# Substitutions in an antibody Fv modelled against an Opitutae transcriptional repressor

The target was a transcriptional repressor from Opitutae, possibly a single domain of it.

Target sequence: MIAATHSNHPIATVAAATPRTSPLQEARACIRQAKMRITKPRIAIIESLLQHKGPISIERIHHDVGAAVCDLVTVYRCLAAFETLNIVRRSYSHNGTCLYELSLGRDRHYHIVCKACGETERLDYSPVEGVERMLQDRGYTQISHVIEFFGVCAACQKTSSRAHGIKTGKSKRLIVATPSH

Starting Fv, numbered sequentially along each chain: VH: EVQLVESGPALVKPTQTLTLTCSFSGFSLDVPGMGVSWIRQPPGKALEWLALIDYMDEEDYITYSSSLKTRLTISKDTSKSQVVLTMTNMDPVDTATYYCARVPPTEYDDEIYFDLWGRGTLVTVSS VL: QPVLTQPPSASGTPGQRVTISCSGSSSNIGSSDVSWYQQVPGTAPKLLIYGNNQRPSGVPDRFSGSKSATSASLAISGLQSEDEADYYCAAYDMDLNEDSVFGGGTKLTVL

Here is the predicted structure of the unmutated complex.
């Protein structure tokens, strides 16, 4: 099964745009192709999603965008439209909170969310390529999936002592560099 | 001088197709972000937006009033400095003065405004 | 059935200040710019205000616009008899419909 795929590394992505186009330019093109206009809220939401390495909540997006640009209801409505158009993808934290990230022409990135601090880390590996090919061989089309990873990051493992009443960490950056075999 | 002039039939029968032409001068639709919009006004009633065509990122972008979009087609001919609106299946409630108006280029599309208007053309739909 | 709500009429005496309101929603006025148009009966509309508060060349500075939350306001100071006209607000609606929308209009009478 695993040997029939080349999901070892790197992830083979099928990008809709050339590598010379910035992610912001790709998002603008997707909006235009959908016959939508380039508005301040739409661009501000895209810019917020670009600031983060993984999916984020609607509340975080609205905080980044700012109330002067639009209200929270508008952020929700924009994300719903972007999801319908495959500009963004919805995912969930382990406690059920809706999260969003740019998907721009099927960027198939996966994430791990720390159960303790909530920080997310992007994974550059595709765990599903072999399964999708098998389903295609069985005649399925328009295949989609939802896969989320949850765990406890190294920083939270070090600070999980009950002697001090450990709280979930603030916005600490996760260290991605060393997979532990 | 910058000008927009509407032309088309003054009288249309119910079910017929209306074709209106906006002839403009003093500006070009080849300018990125420049657009032309159609707006109508039934006698004694409010303005109602119909359609917009502009030129963004080397493509024409077209939007239609959501309530009328199945009946509307807008196109442009930059070599003739014209924008054409077609509206199918005309009904007496479509009797109105039809205006074309310029939409100047802006950084964001939520800055849309109509800076120059034609004089309008009255279209009466009656049998 | 206008998406933006304006009072149907307003009045004032010469020299006074009059305001005209325009009430919308988060998908239009709350997230996009407002423009205002003056229409003398029997004529085409004329741009009066764009970008919420900007005057094009040739519009007197006694016309001013403002916006707060989901509402906009046009103010006319030093009211003159030639200000008697219909006034319309307009905004882009960012809902999936992507419409530009107008208010129902306000007939201003100068007494």

All structures and binding outcomes were computed, and none was measured.

## 1. Heavy Y61→R, heavy Y108→D and light S26→N

With heavy Y61→R (CDR-H2), heavy Y108→D (CDR-H3) and light S26→N (CDR-L1), the mutant scored level with the starting baseline in silico. Heavy Y61 had only grazed target R32 and R37, whereas arginine rested against target K35 and brought its positive charge near R37. Heavy D108 gave up the tyrosine's packing on target K40 and I43 for a backbone hydrogen bond to R28. Light N26 hydrogen-bonded to target D71, replacing a backbone bond to T74. The pose shifted, and heavy D109 lost its salt bridge to target R32. Gains and losses may have cancelled, and the baseline stayed.

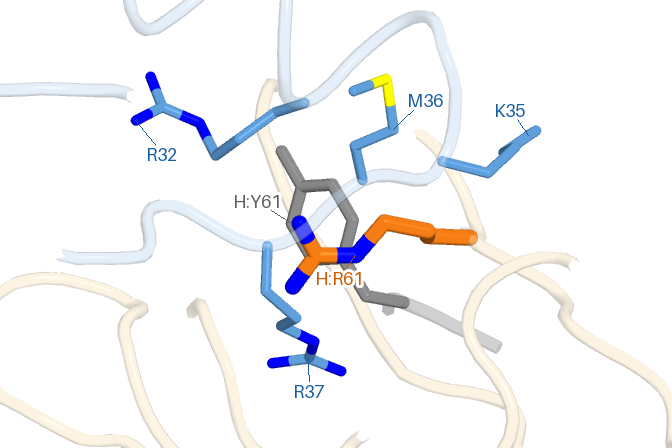
Heavy Y61→R beside target R32, K35, M36 and R37, with the old side chain in gray, the new one in orange and target residues in blue. Each close-up shows one of several predicted models, with close polar atoms joined by dashes; some don't hold up in repeat predictions, and the text doesn't count them.

## 2. Heavy M56→W

Heavy M56→W in CDR-H2 left the modelled interaction about as strong as before. Both side chains lay against target R32, so the larger ring apparently added little. It was not adopted.

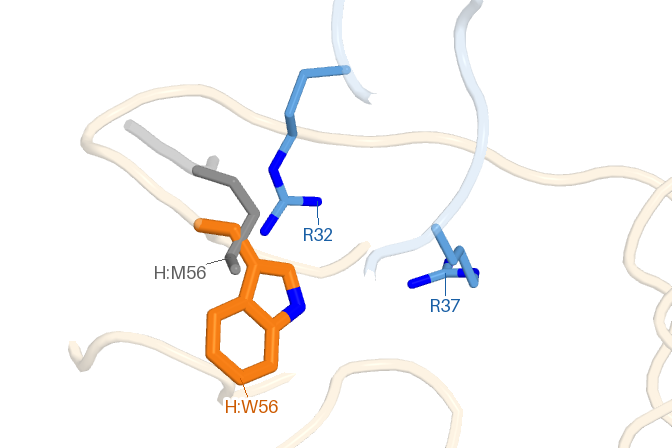
Heavy M56→W with target R32 and R37.

## 3. Heavy D109→N

Heavy D109→N in CDR-H3 was predicted to destabilize the complex and was discarded. The aspartate had formed a salt bridge with target R32, packed against R37 and I38, and hydrogen-bonded to the I38 backbone. The mutant could not be placed reliably. Because asparagine is similar in size but neutral, the result suggested that negative charge mattered between these arginines.

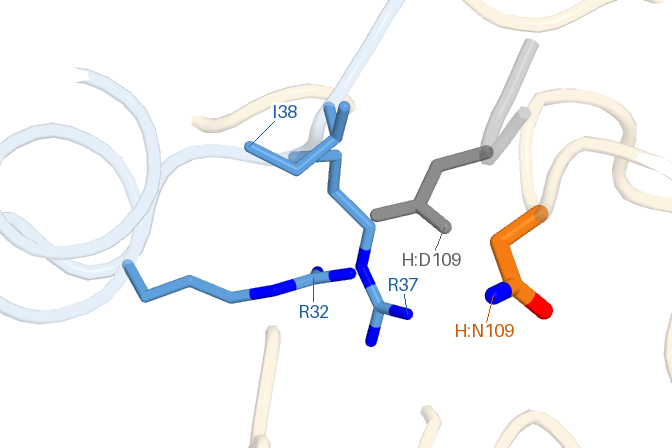
Heavy D109→N, laid onto the earlier pose, with target R32, R37 and I38.

## 4. Light D95→I

The light D95→I mutant, in CDR-L3, outperformed the baseline in silico and replaced it. The aspartate had made no lasting contact, while isoleucine packed against R77 on a target helix. Arginine offers a hydrocarbon stretch as well as a charge, which may have suited the nonpolar side chain. The pose also moved, bringing heavy framework residue T63 against target R37.

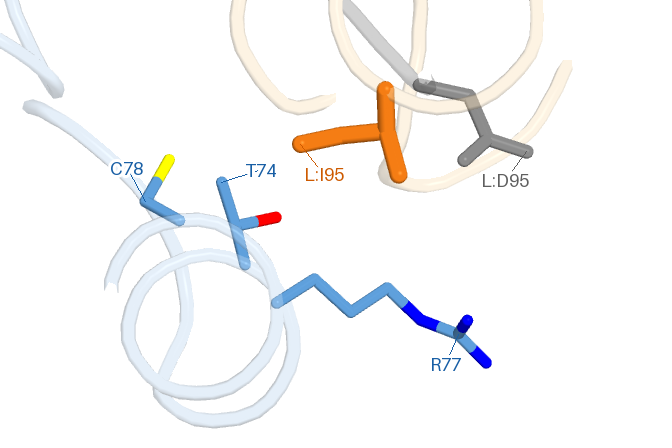
Light D95→I with target T74, R77 and C78.

## 5. Light M94→G

The modelled interaction grew weaker with light M94→G in CDR-L3. Methionine had lain across target T39, P41 and R42, and glycine preserved only the backbone hydrogen bond to R42. Light I95 and L96 picked up contacts with target P41 and R77, respectively, but these apparently did not make up for the missing side chain. Methionine was retained.

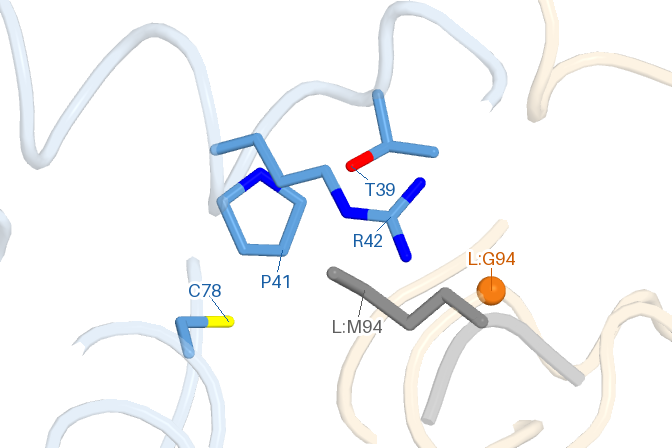
Light M94→G with target T39, P41, R42 and C78.

## 6. Light M94→K

Light M94→K was expected to give a weaker binder and was not kept. No dependable pose emerged, so the lysine's contacts were unknown. It matches methionine roughly in length but would bring positive charge toward target R42. Together with the glycine mutant, this suggested that the site preferred uncharged bulk.

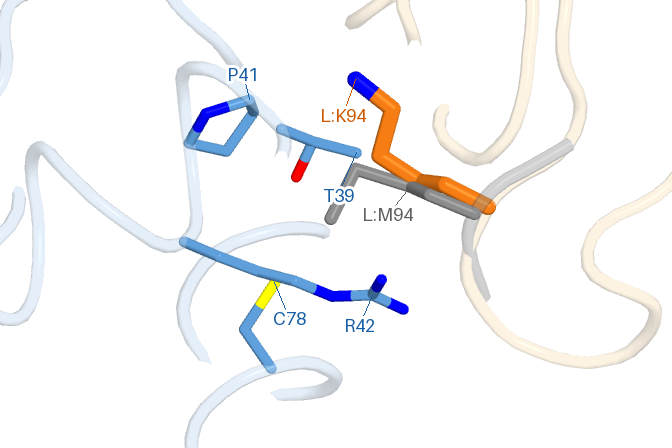
Light M94→K with target T39, P41, R42 and C78.

## 7. Heavy D57→L

Heavy D57→L in CDR-H2 made no appreciable difference to predicted stability. The salt bridge to target R32 disappeared, and leucine found no steady partner. That bridge therefore seemed dispensable, perhaps because heavy D109 also paired with R32. The baseline was unchanged.

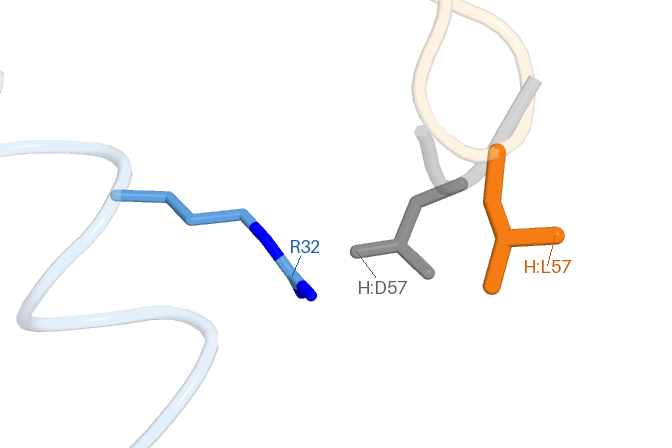
Heavy D57→L with target R32.

## 8. Heavy L52→R

Heavy L52→R in CDR-H2 was predicted to stabilize the complex and entered the baseline. Like leucine, arginine packed against target R37, although it placed two positive charges close together, so its own contacts did not explain the gain. The accompanying shift in pose may have been responsible. Light D99 formed a salt bridge with target R37, light Y92 hydrogen-bonded to R42, and light M94 reached T74. Meanwhile, the bridges from heavy D57 to target R32 and heavy D109 to target R37 were lost.

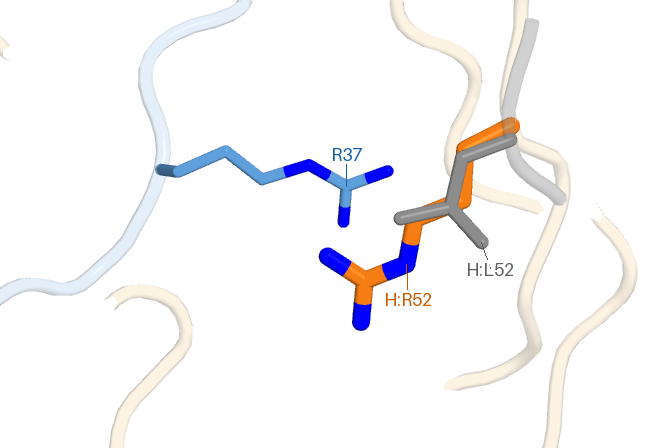
Heavy L52→R with target R37.

## 9. Heavy E111→D, light G30→I and light Y92→W

Combining heavy E111→D (CDR-H3), light G30→I (CDR-L1) and light Y92→W (CDR-L3) gave a mutant that scored below the baseline in silico. Heavy D111 turned a glancing contact with target K40 into a salt bridge, and light I30 packed against target A68 and V69. Light W92 still lay against target R37 and T39 but lacked the tyrosine's hydrogen bond to R42. The pose shifted, breaking the backbone bond from light M94 to target R42 and the bridge from light D99 to target R37. These losses may have outweighed the gains, but no single substitution could be blamed. None was carried forward.

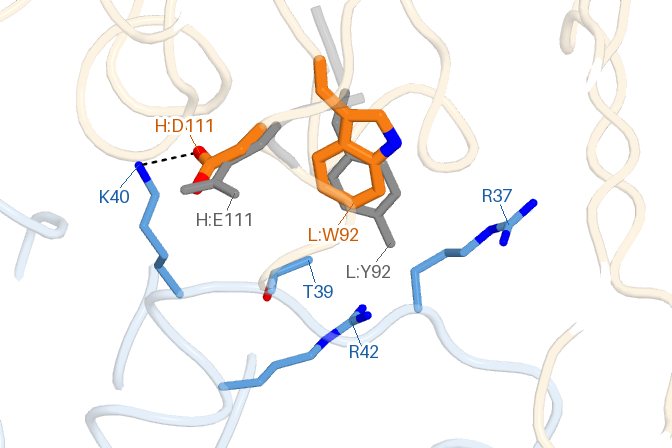
Light Y92→W and heavy E111→D with target R37, T39, K40 and R42.

## 10. Heavy Y61→L

With heavy Y61→L, the Fv underperformed in silico. Tyrosine had packed against target R32 in this baseline, whereas leucine settled against R37. This exchange did not clearly account for the decline, and tyrosine stayed.

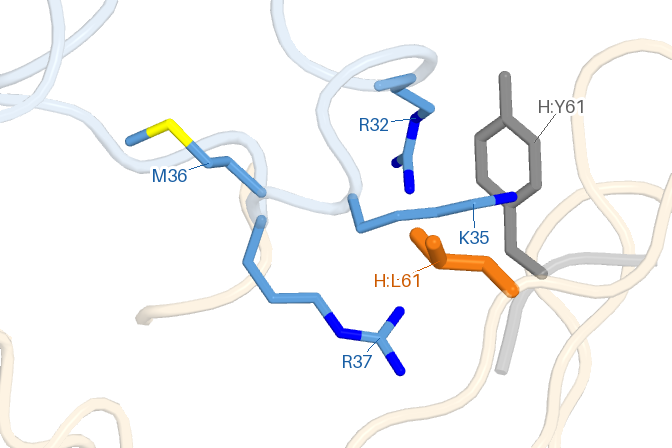
Heavy Y61→L with target R32, K35, M36 and R37.

## 11. Heavy D110→F

Heavy D110→F in CDR-H3 was predicted to destabilize the complex severely and was rejected. Aspartate had fitted against target T39 and K40 and hydrogen-bonded to the K40 backbone. The mutant yielded no trustworthy pose. A phenyl ring cannot make that bond and was probably too bulky so near the target's main chain.

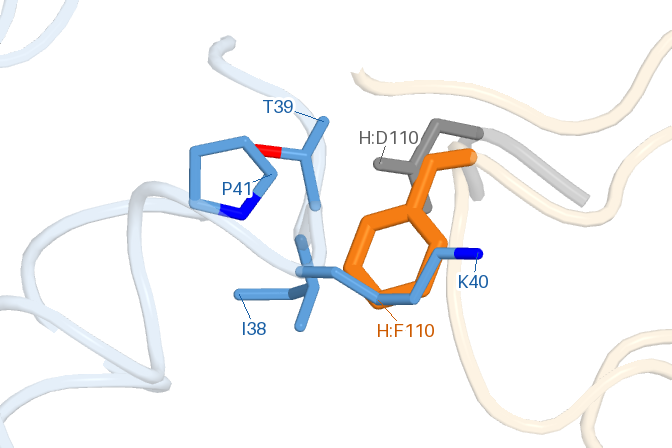
Heavy D110→F, laid onto the earlier pose, with target I38, T39, K40 and P41.

## 12. Heavy D109→E, light G30→Y and light S31→A

The mutant carrying heavy D109→E, light G30→Y and light S31→A (CDR-L1) was expected to be a stronger binder and became the baseline. Heavy E109 kept the hydrogen bonds to the target I38 backbone and, perhaps through its longer reach, bridged to R37 as well as R32. Where glycine had only brushed the target, light Y30 packed against target C70 and D71 and hydrogen-bonded to the A67 backbone. Light A31 remained marginal, like the serine. Heavy D57 also regained its bridge to target R32. The individual contributions could not be separated.

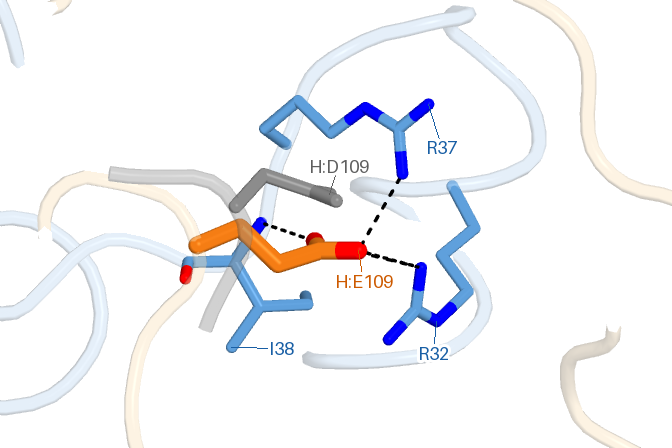
Heavy D109→E with target R32, R37 and I38.

## 13. Heavy D57→S

Predicted binding was essentially unchanged by heavy D57→S, which was not adopted. Serine lost the salt bridge to target R32 and made no lasting contact. The pose shifted, so that light N97 gained hydrogen bonds to target R37 while heavy D54 lost its bridge to that residue. As with leucine, the charge at heavy position 57 appeared unnecessary.

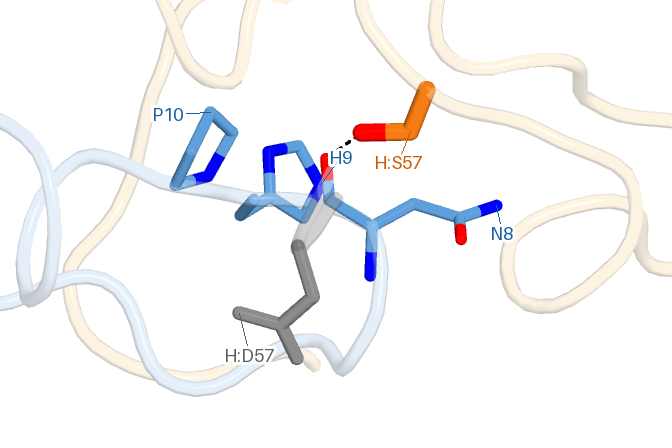
Heavy D57→S, with the old binder laid onto the new pose, beside target N8, H9 and P10.

## 14. Light Y30→V

The modelled interaction became far weaker with light Y30→V, so tyrosine was kept. Valine lost both the hydrogen bond to target A67 and the packing against C70 and D71, and the backbone bond from light S26 to target T74 also vanished. Short and lacking a hydroxyl, valine probably could not reach this target loop. Earlier baselines had tolerated glycine here, however, so valine's branched shape or the altered surroundings may have contributed.

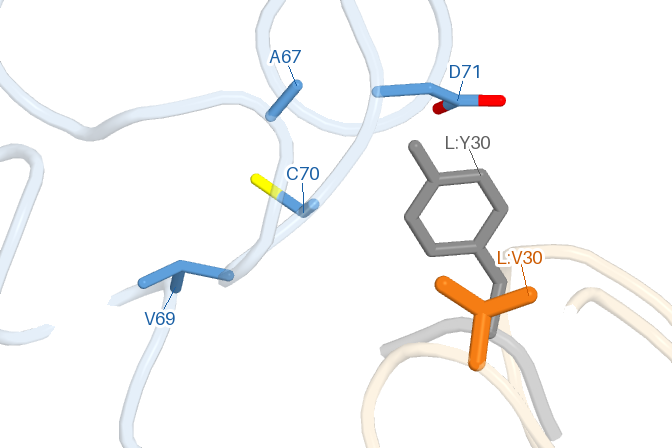
Light Y30→V with target A67, V69, C70 and D71.

## 15. Heavy V31→T, D54→Q, Y61→L and I112→L

Together, heavy V31→T (CDR-H1), D54→Q (CDR-H2), Y61→L and I112→L (CDR-H3) scored above the baseline in silico, and all were kept. Heavy positions 31 and 112 had no steady target contact before or after. Heavy Q54 gave up the salt bridge to target R37. Heavy L61 still packed against target R32 but lost the tyrosine's contact with R37 and its bond to the M36 backbone. The substituted residues thus offered no direct explanation. The gain may have come through light N97, which now hydrogen-bonded to target R37 and the K35 backbone. Heavy Y61→L had been unfavorable alone in mutant 10, so either its effect depended on context or the other substitutions offset it.

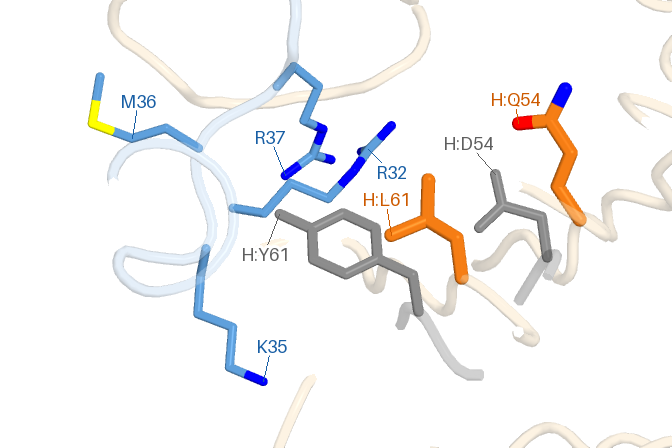
Heavy Y61→L and D54→Q with target R32, K35, M36 and R37.

## Final design and target preferences

Mutant 15 was the best design overall, with a confidently modelled interface, and was expected to be a far stronger binder than the starting Fv. It carried heavy V31→T, L52→R, D54→Q, Y61→L, D109→E and I112→L, and light G30→Y, S31→A and D95→I.

Final sequence: VH: EVQLVESGPALVKPTQTLTLTCSFSGFSLDTPGMGVSWIRQPPGKALEWLARIQYMDEEDLITYSSSLKTRLTISKDTSKSQVVLTMTNMDPVDTATYYCARVPPTEYEDELYFDLWGRGTLVTVSS VL: QPVLTQPPSASGTPGQRVTISCSGSSSNIYASDVSWYQQVPGTAPKLLIYGNNQRPSGVPDRFSGSKSATSASLAISGLQSEDEADYYCAAYDMILNEDSVFGGGTKLTVL

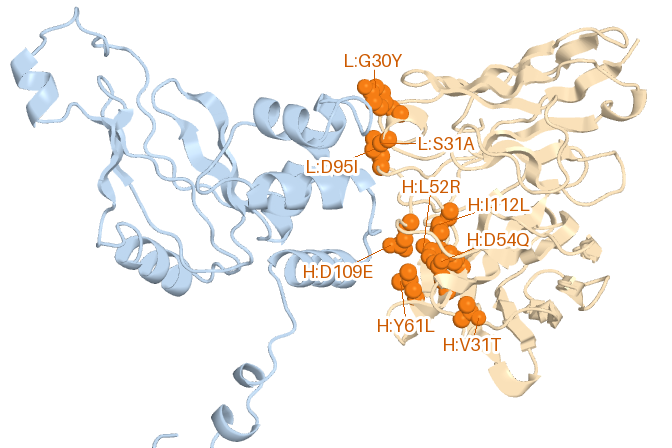
The final complex, with the target in pale blue, the binder in pale orange and side chains that differ from the start as orange spheres.

The predictions favored an acidic CDR-H3 along the basic target segment from R32 to K40. Heavy position 109 suited an acid that paired with target R32 and bonded to the I38 backbone, and heavy 110 suited a small acceptor for the K40 backbone. On the light chain, they favored tyrosine at 30 for the target A67–D71 loop, methionine at 94 against target R42, T74 and C78, and isoleucine at 95 against target R77. Light Y92, N97 and D99 surrounded target R37 in the final model, although none was tested alone. Heavy R52 was favored despite its like charge near R37, probably through the pose it produced.

The predictions argued against neutralizing heavy 109, placing a bulky ring at heavy 110, putting glycine or lysine at light 94, and replacing light Y30 with valine. Heavy 56 and 57 tolerated the changes tried, showing that a contact with the target, even a salt bridge, did not always add predicted strength.